# A nanobody against a Verrucomicrobiota CRM domain

A helical glutamate stood out in this site, met by an aromatic ring, a backbone hydrogen bond and a salt bridge from the starting nanobody. It belonged to the target, a CRM domain-containing protein from Verrucomicrobiota. All structures and outcomes here were computed predictions, with nothing measured at the bench.

Target sequence: MDEPKPLTGAEKKELRGIAQRLKPHVHIGKQGLSETVLAEIEMALTKNGLIKIRFDADRTWIKQYAAEIAQKTQSEHVGGVGKVGIFFRDMPEED

Starting nanobody (VHH): ELQLVESGGGLVQAGGSLTVSCAASGFAVSRRLMGWSRQAPGKERELVAAINNRGSTDYADTVKGRFTISRDNAKNTLYLQMNSLKPEDTAMYYCAAASPFEESTSLSSFAYWGQGTQVTVSG

Backbone model:
Amino acid sequence: MDEPKPLTGAEKKELRGIAQRLKPHVHIGKQGLSETVLAEIEMALTKNGLIKIRFDADRTWIKQYAAEIAQKTQSEHVGGVGKVGIFFRDMPEED
Amino acid sequence: ELQLVESGGGLVQAGGSLTVSCAASGFAVSRRLMGWSRQAPGKERELVAAINNRGSTDYADTVKGRFTISRDNAKNTLYLQMNSLKPEDTAMYYCAAASPFEESTSLSSFAYWGQGTQVTVSG
């Protein structure tokens, strides 16, 4: 399996711009990254490729959650402001 | 910065074949809708072929069966293989890229354009 190409700075800037107009696709509450929430994130990434996640958590925990989400979903954390994180994953190819 | 640079145009006899290339920089060609358009003198620009981030292709009826769009993700390059060329295929051929997640295969979907490469079919 080929590793996905890293996003360039230009690509990340473009993605952040697109994401400004998005409403959050997933909300993470006080329960954190449950199995159910990770499944919801996975579905959102598969459907959209670029998603916005709202965190109801302290900023220290948000950084930790963002890293865990990126690792577990094989996505890239491309930005965020306040209690919002933006995540990107390449869409699967169709036959 | 995002750049698209076409090459490979030239003069070819009717019935011949030609491949034009588009080298992209600043983004991965696999991550967005890519396309080839053309514009002949005195005519409007028309979309000829497109390939999306999932690998699905679409072609104008006038070139279907004769032209093949493809990409080489390792070289970050888009190709248009043109076979059975006709004088009416004579045009400036442009490489184009849409913004991410644009799905419509229309000219208005493309945000970035190359300078073009001239293809002239004689005979």

With each chain numbered sequentially, not by an antibody scheme, that glutamate was target Glu11. The binder's CDR1 covered it and the preceding loop, CDR3 lay against the same helix and neighbouring strands, and CDR2 reached the acidic C-terminal tail. Each mutant was made from, and compared with, the best design so far, called the template.

1. N53V changed a CDR2 asparagine that only grazed target Met91 and Glu93. The mutant ranked worse. Valine still brushed Glu93, and binder Phe101 gained contact with target Leu15, but neither observation explained the decline.

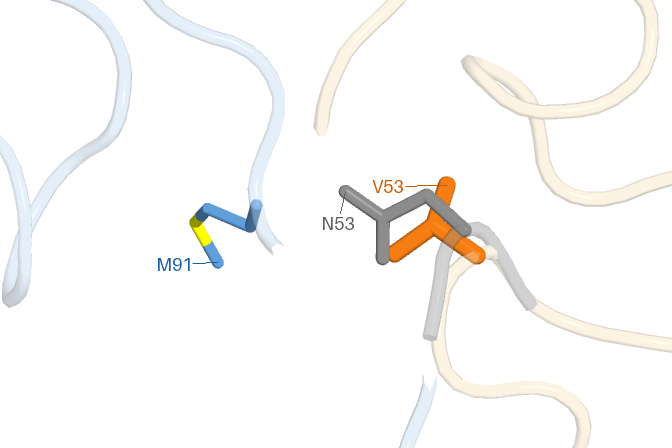
N53V beside target Met91, with the old side chain gray, the new one orange and the target blue. The close-ups each come from a single predicted structure, whose polar contacts are dashed; some don't hold up in repeat predictions, and the text doesn't count them.

2. P100E replaced the CDR3 proline resting against target Glu14, Leu15 and Ile18. This was a large predicted loss, and the nanobody could no longer be placed reliably. A carboxylate probably suited neither the hydrophobic side chains nor the like charge of Glu14.

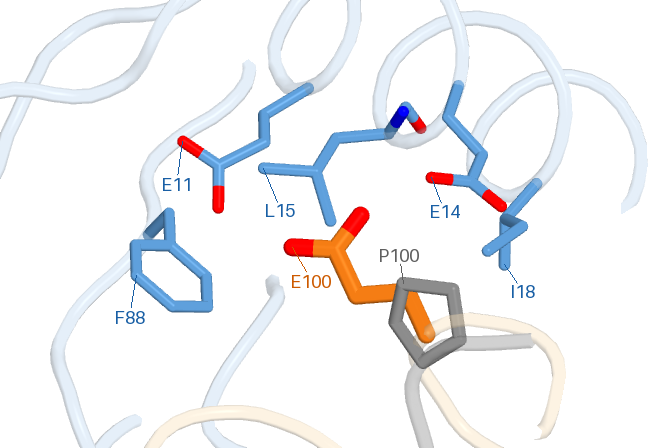
P100E overlaid on the template's pose, with target Glu14, Leu15 and Ile18.

3. R32Q exchanged a CDR1 arginine, salt-bridged to target Glu14, for glutamine. The mutant ranked far worse and gave no convincing complex. The shorter, neutral amide presumably could not stand in for the ion pair.

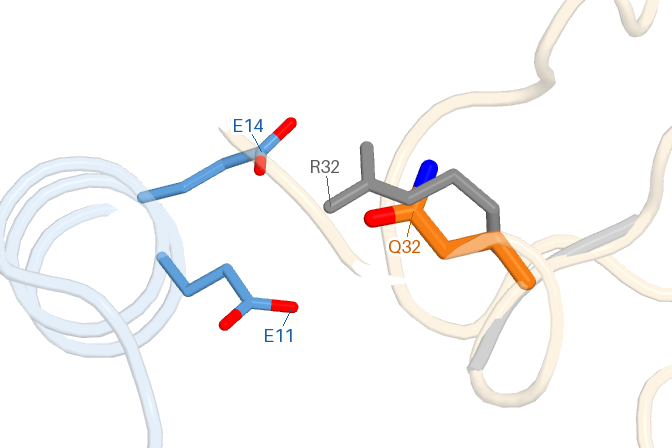
R32Q overlaid on the template's pose, with target Glu11 and Glu14.

4. D58Y altered a CDR2 aspartate that made no lasting contact with the target. The mutation was predicted to be neutral and was not kept. Tyrosine found no partner either, suggesting that the position lay outside the interface.

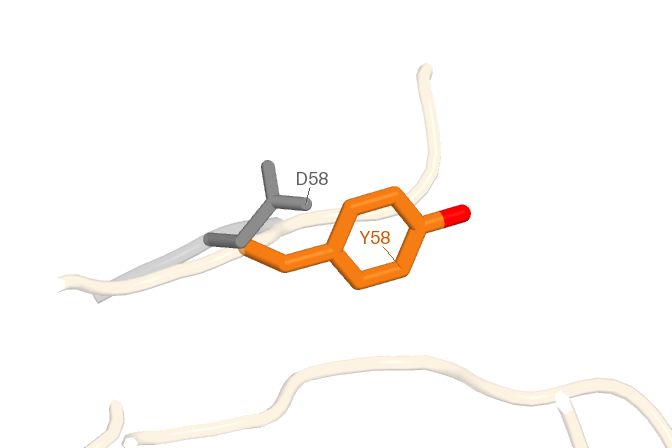
D58Y, with no target residue near enough to draw.

5. R31L replaced a CDR1 arginine that formed salt bridges with target Glu11 and Asp90, hydrogen-bonded to the backbone of Lys5 and Pro6, and lay against Lys5, Leu7, Phe88 and Asp90. It was predicted to be severely damaging. No dependable binding mode remained, probably because leucine offered hydrophobic surface but none of the guanidinium's polar bonds.

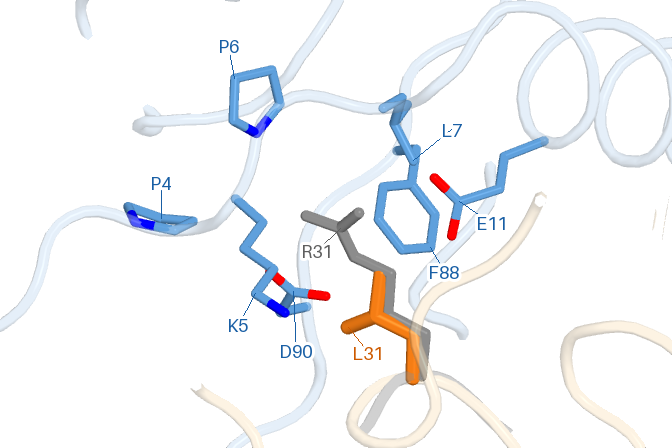
R31L overlaid on the template's pose, with target Lys5, Glu11, Phe88 and Asp90.

6. P100M put methionine in place of the CDR3 proline on target Glu14, Leu15 and Ile18. The mutant ranked better and became the template. Met100 kept Glu14 and Leu15, gave up Ile18, and hydrogen-bonded to Glu14 through its backbone, while binder Tyr112 lost its own bond to that glutamate. The likely advantage was a backbone NH, which proline lacks, combined with a flexible, nonpolar side chain.

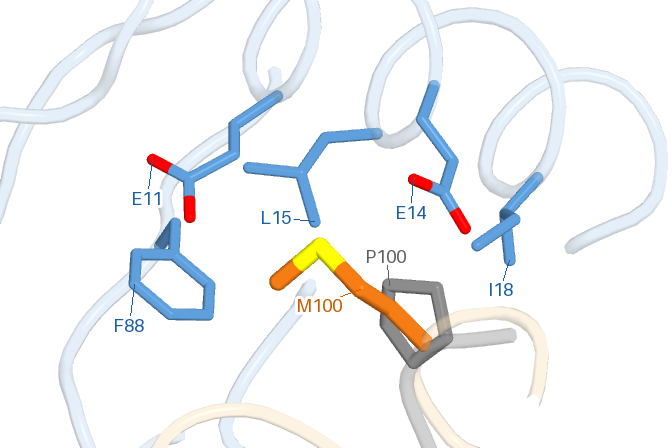
P100M with target Glu14, Leu15 and Ile18.

7. Y112L changed the CDR3 tyrosine that now had no persistent target contact. The result was a predicted gain, so the template carried P100M+Y112L from here. Leucine did not engage the target steadily either, leaving the improvement unexplained by contacts.

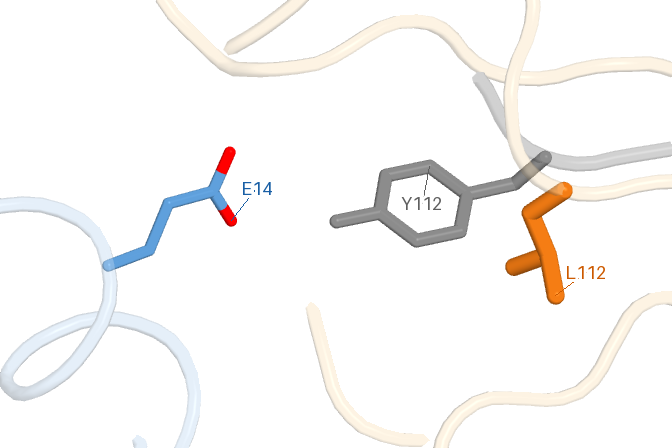
Y112L near target Glu14.

8. F27R swapped the CDR1 phenylalanine leaning on target Glu11 for arginine. It was predicted to be strongly deleterious, and the nanobody's placement became uncertain. Despite the acid nearby, a positive charge was no substitute for the ring, which may have both covered Glu11 and supported the shape of CDR1.

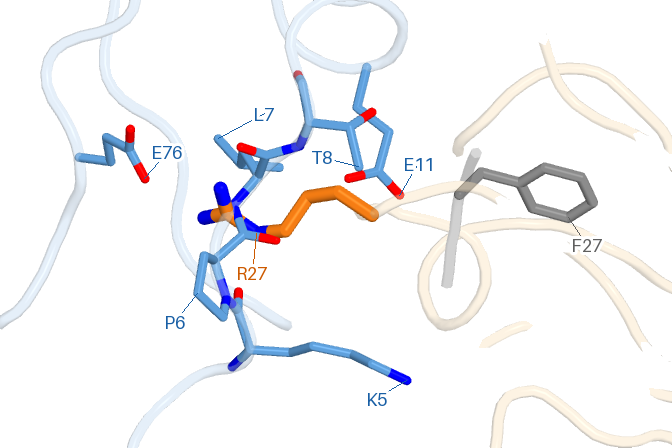
F27R overlaid on the template's pose, with target Lys5, Thr8 and Glu11.

9. R32N put asparagine where the CDR1 arginine paired with target Glu14. A large predicted loss followed. Asn32 scarcely reached Glu14, binder Arg31 lost its packing against target Lys5 and Asp90, and framework Asn73 lost its backbone hydrogen bond to that lysine. Removing the salt bridge seemed to loosen the neighbouring contacts too.

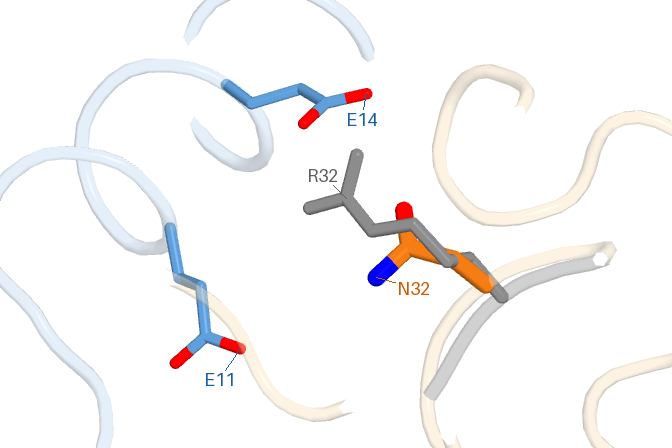
R32N with target Glu11 and Glu14.

10. F27K substituted lysine for the CDR1 ring against target Glu11. This mutant ranked far worse, with no trustworthy arrangement of the two chains. Together with F27R, it suggested that a flexible cation could not supply the packing needed here.

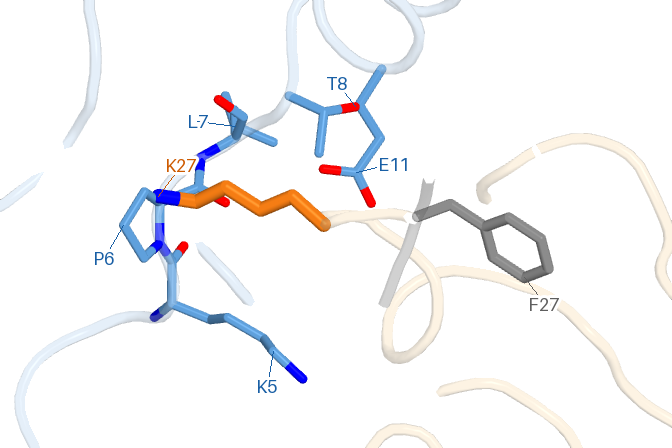
F27K overlaid on the template's pose, with target Lys5, Thr8 and Glu11.

11. S99M enlarged a CDR3 serine in glancing contact with target Glu14. The mutation was predicted to be highly damaging, and no well-defined complex emerged. There may have been little room, so that added bulk displaced the adjacent binder residues Met100 and Phe101.

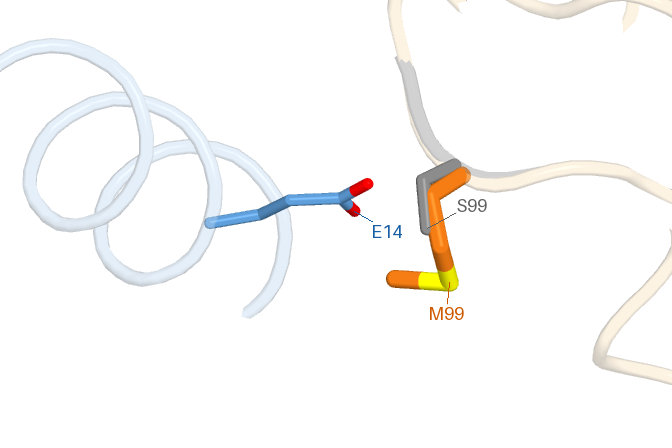
S99M overlaid on the template's pose, with target Glu14.

12. F101A put alanine in place of the CDR3 phenylalanine seated on target Gly49, Leu50 and Phe88. The mutant ranked far worse and could not be positioned with confidence. A methyl group probably left this hydrophobic patch largely uncovered.

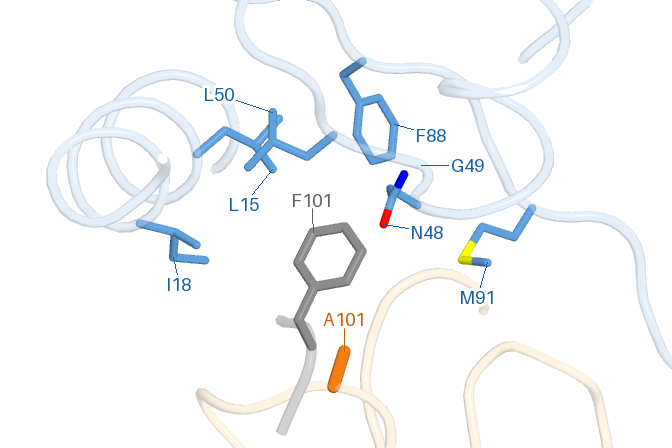
F101A overlaid on the template's pose, with target Gly49, Leu50 and Phe88.

13. M100H replaced the CDR3 methionine, which in this template touched target Glu11, Glu14 and Leu15 and bonded to Glu14 through its backbone. The predicted loss was large. Histidine kept the backbone bond and traded Glu11 for target Phe88; binder Asn73 gained a hydrogen bond to target Glu93, while binder Arg31 lost its bond to target Pro6. A backbone NH was evidently not enough, and the rigid, polar ring may have disturbed Arg31.

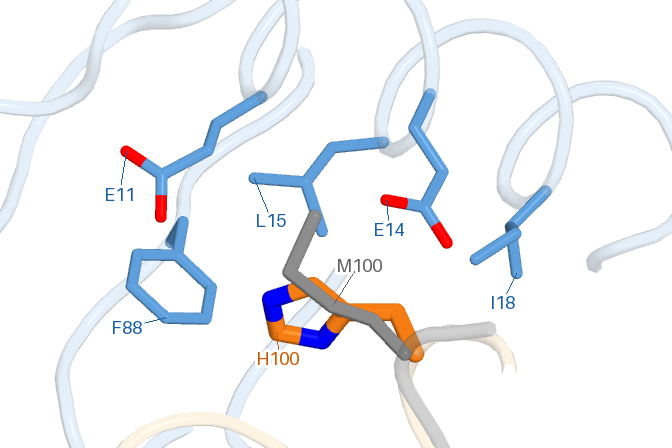
M100H with target Glu11, Glu14, Leu15 and Phe88.

14. S99L introduced leucine at the CDR3 serine that skimmed target Glu14. It ranked far worse and left the binding mode unresolved. As with methionine, crowding was a plausible cause, though loss of the hydroxyl fitted both results equally well.

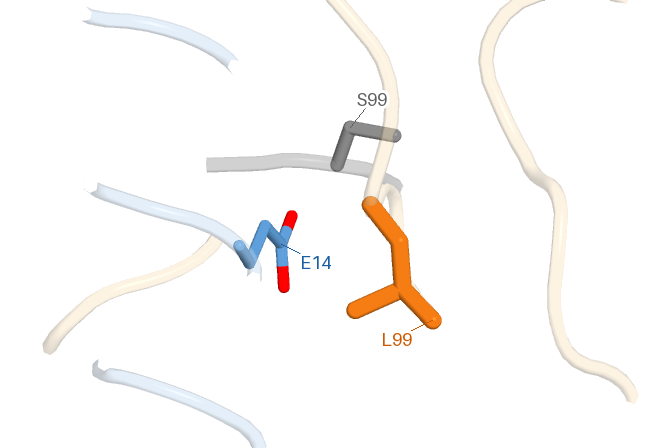
S99L overlaid on the template's pose, with target Glu14.

15. R32Y exchanged the CDR1 arginine bridging to target Glu14 for tyrosine. The mutant ranked worse, though less drastically than the amides had. Tyr32 lay against target Glu11 and Glu14 and hydrogen-bonded to the latter; binder Phe101 picked up target Met91, and framework Asn76 lost a hydrogen bond to target Lys5. Reach and packing apparently made up for part of the missing charge.

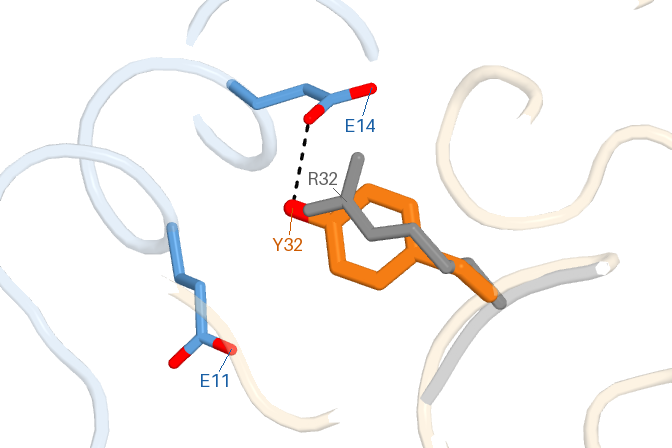
R32Y with target Glu11 and Glu14.

16. R31W placed tryptophan at the CDR1 arginine linking target Glu11, Asp90, Phe88 and the N-terminal loop. It was predicted to be very deleterious, and no credible complex was found. Aromatic bulk served no better than leucine, pointing again to arginine's charge and hydrogen bonds.

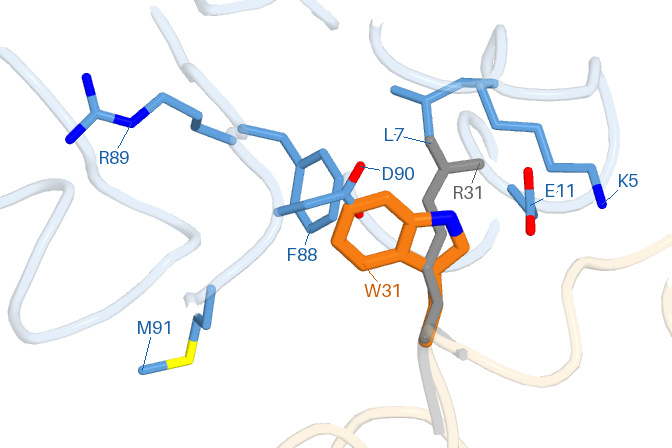
R31W overlaid on the template's pose, with target Leu7, Glu11, Phe88 and Asp90.

17. R54Y changed a CDR2 arginine that rested on target Met91 and Glu94, holding the latter by a salt bridge and a main-chain hydrogen bond. The outcome was a predicted loss. Tyrosine preserved the packing and the main-chain bond, and binder Asn73 gained a hydrogen bond to target Glu93, so the missing salt bridge was the likeliest cost.

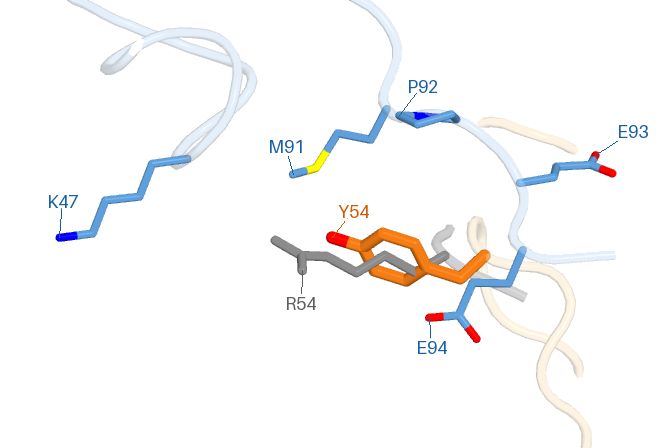
R54Y with target Met91, Glu93 and Glu94.

The best design was P100M+Y112L, which ranked far better than the starting nanobody and had a confidently predicted interface.

Final sequence: ELQLVESGGGLVQAGGSLTVSCAASGFAVSRRLMGWSRQAPGKERELVAAINNRGSTDYADTVKGRFTISRDNAKNTLYLQMNSLKPEDTAMYYCAAASMFEESTSLSSFALWGQGTQVTVSG

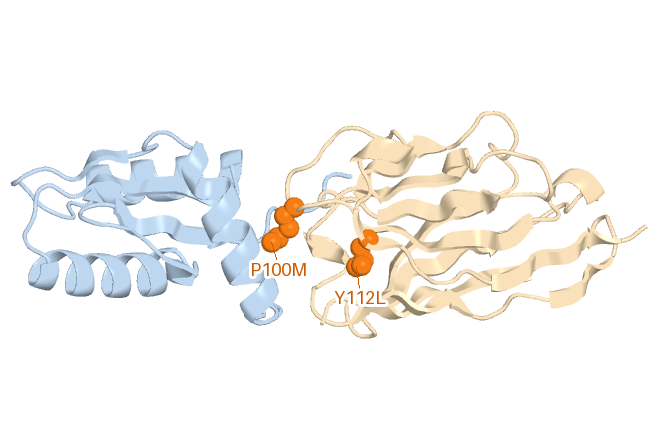
The final complex, with the target pale blue, the binder pale orange and the P100M+Y112L side chains as orange spheres.

Against this target, the predictions favored arginines facing acidic residues, alongside nonpolar packing from CDR3. Binder Arg31 tied target Glu11 and Asp90 to the N-terminal loop, binder Arg32 paired with target Glu14, and binder Arg54 held target Glu94. Phenylalanine was preferred at binder position 27, against target Glu11, and at 101, over target Gly49, Leu50 and Phe88. Binder position 100 did best with methionine, offering both a backbone NH and a pliable hydrophobic side chain. Away from the steady contacts, the binder fared better with leucine than tyrosine at 112 and tolerated tyrosine at 58.

The binder changes that the predictions disfavored were uncharged replacements for those arginines, a cation at 27, loss of the ring at 101, an acid or polar ring at 100, and hydrophobic replacements for Ser99 or Asn53, which mattered despite hardly meeting the target.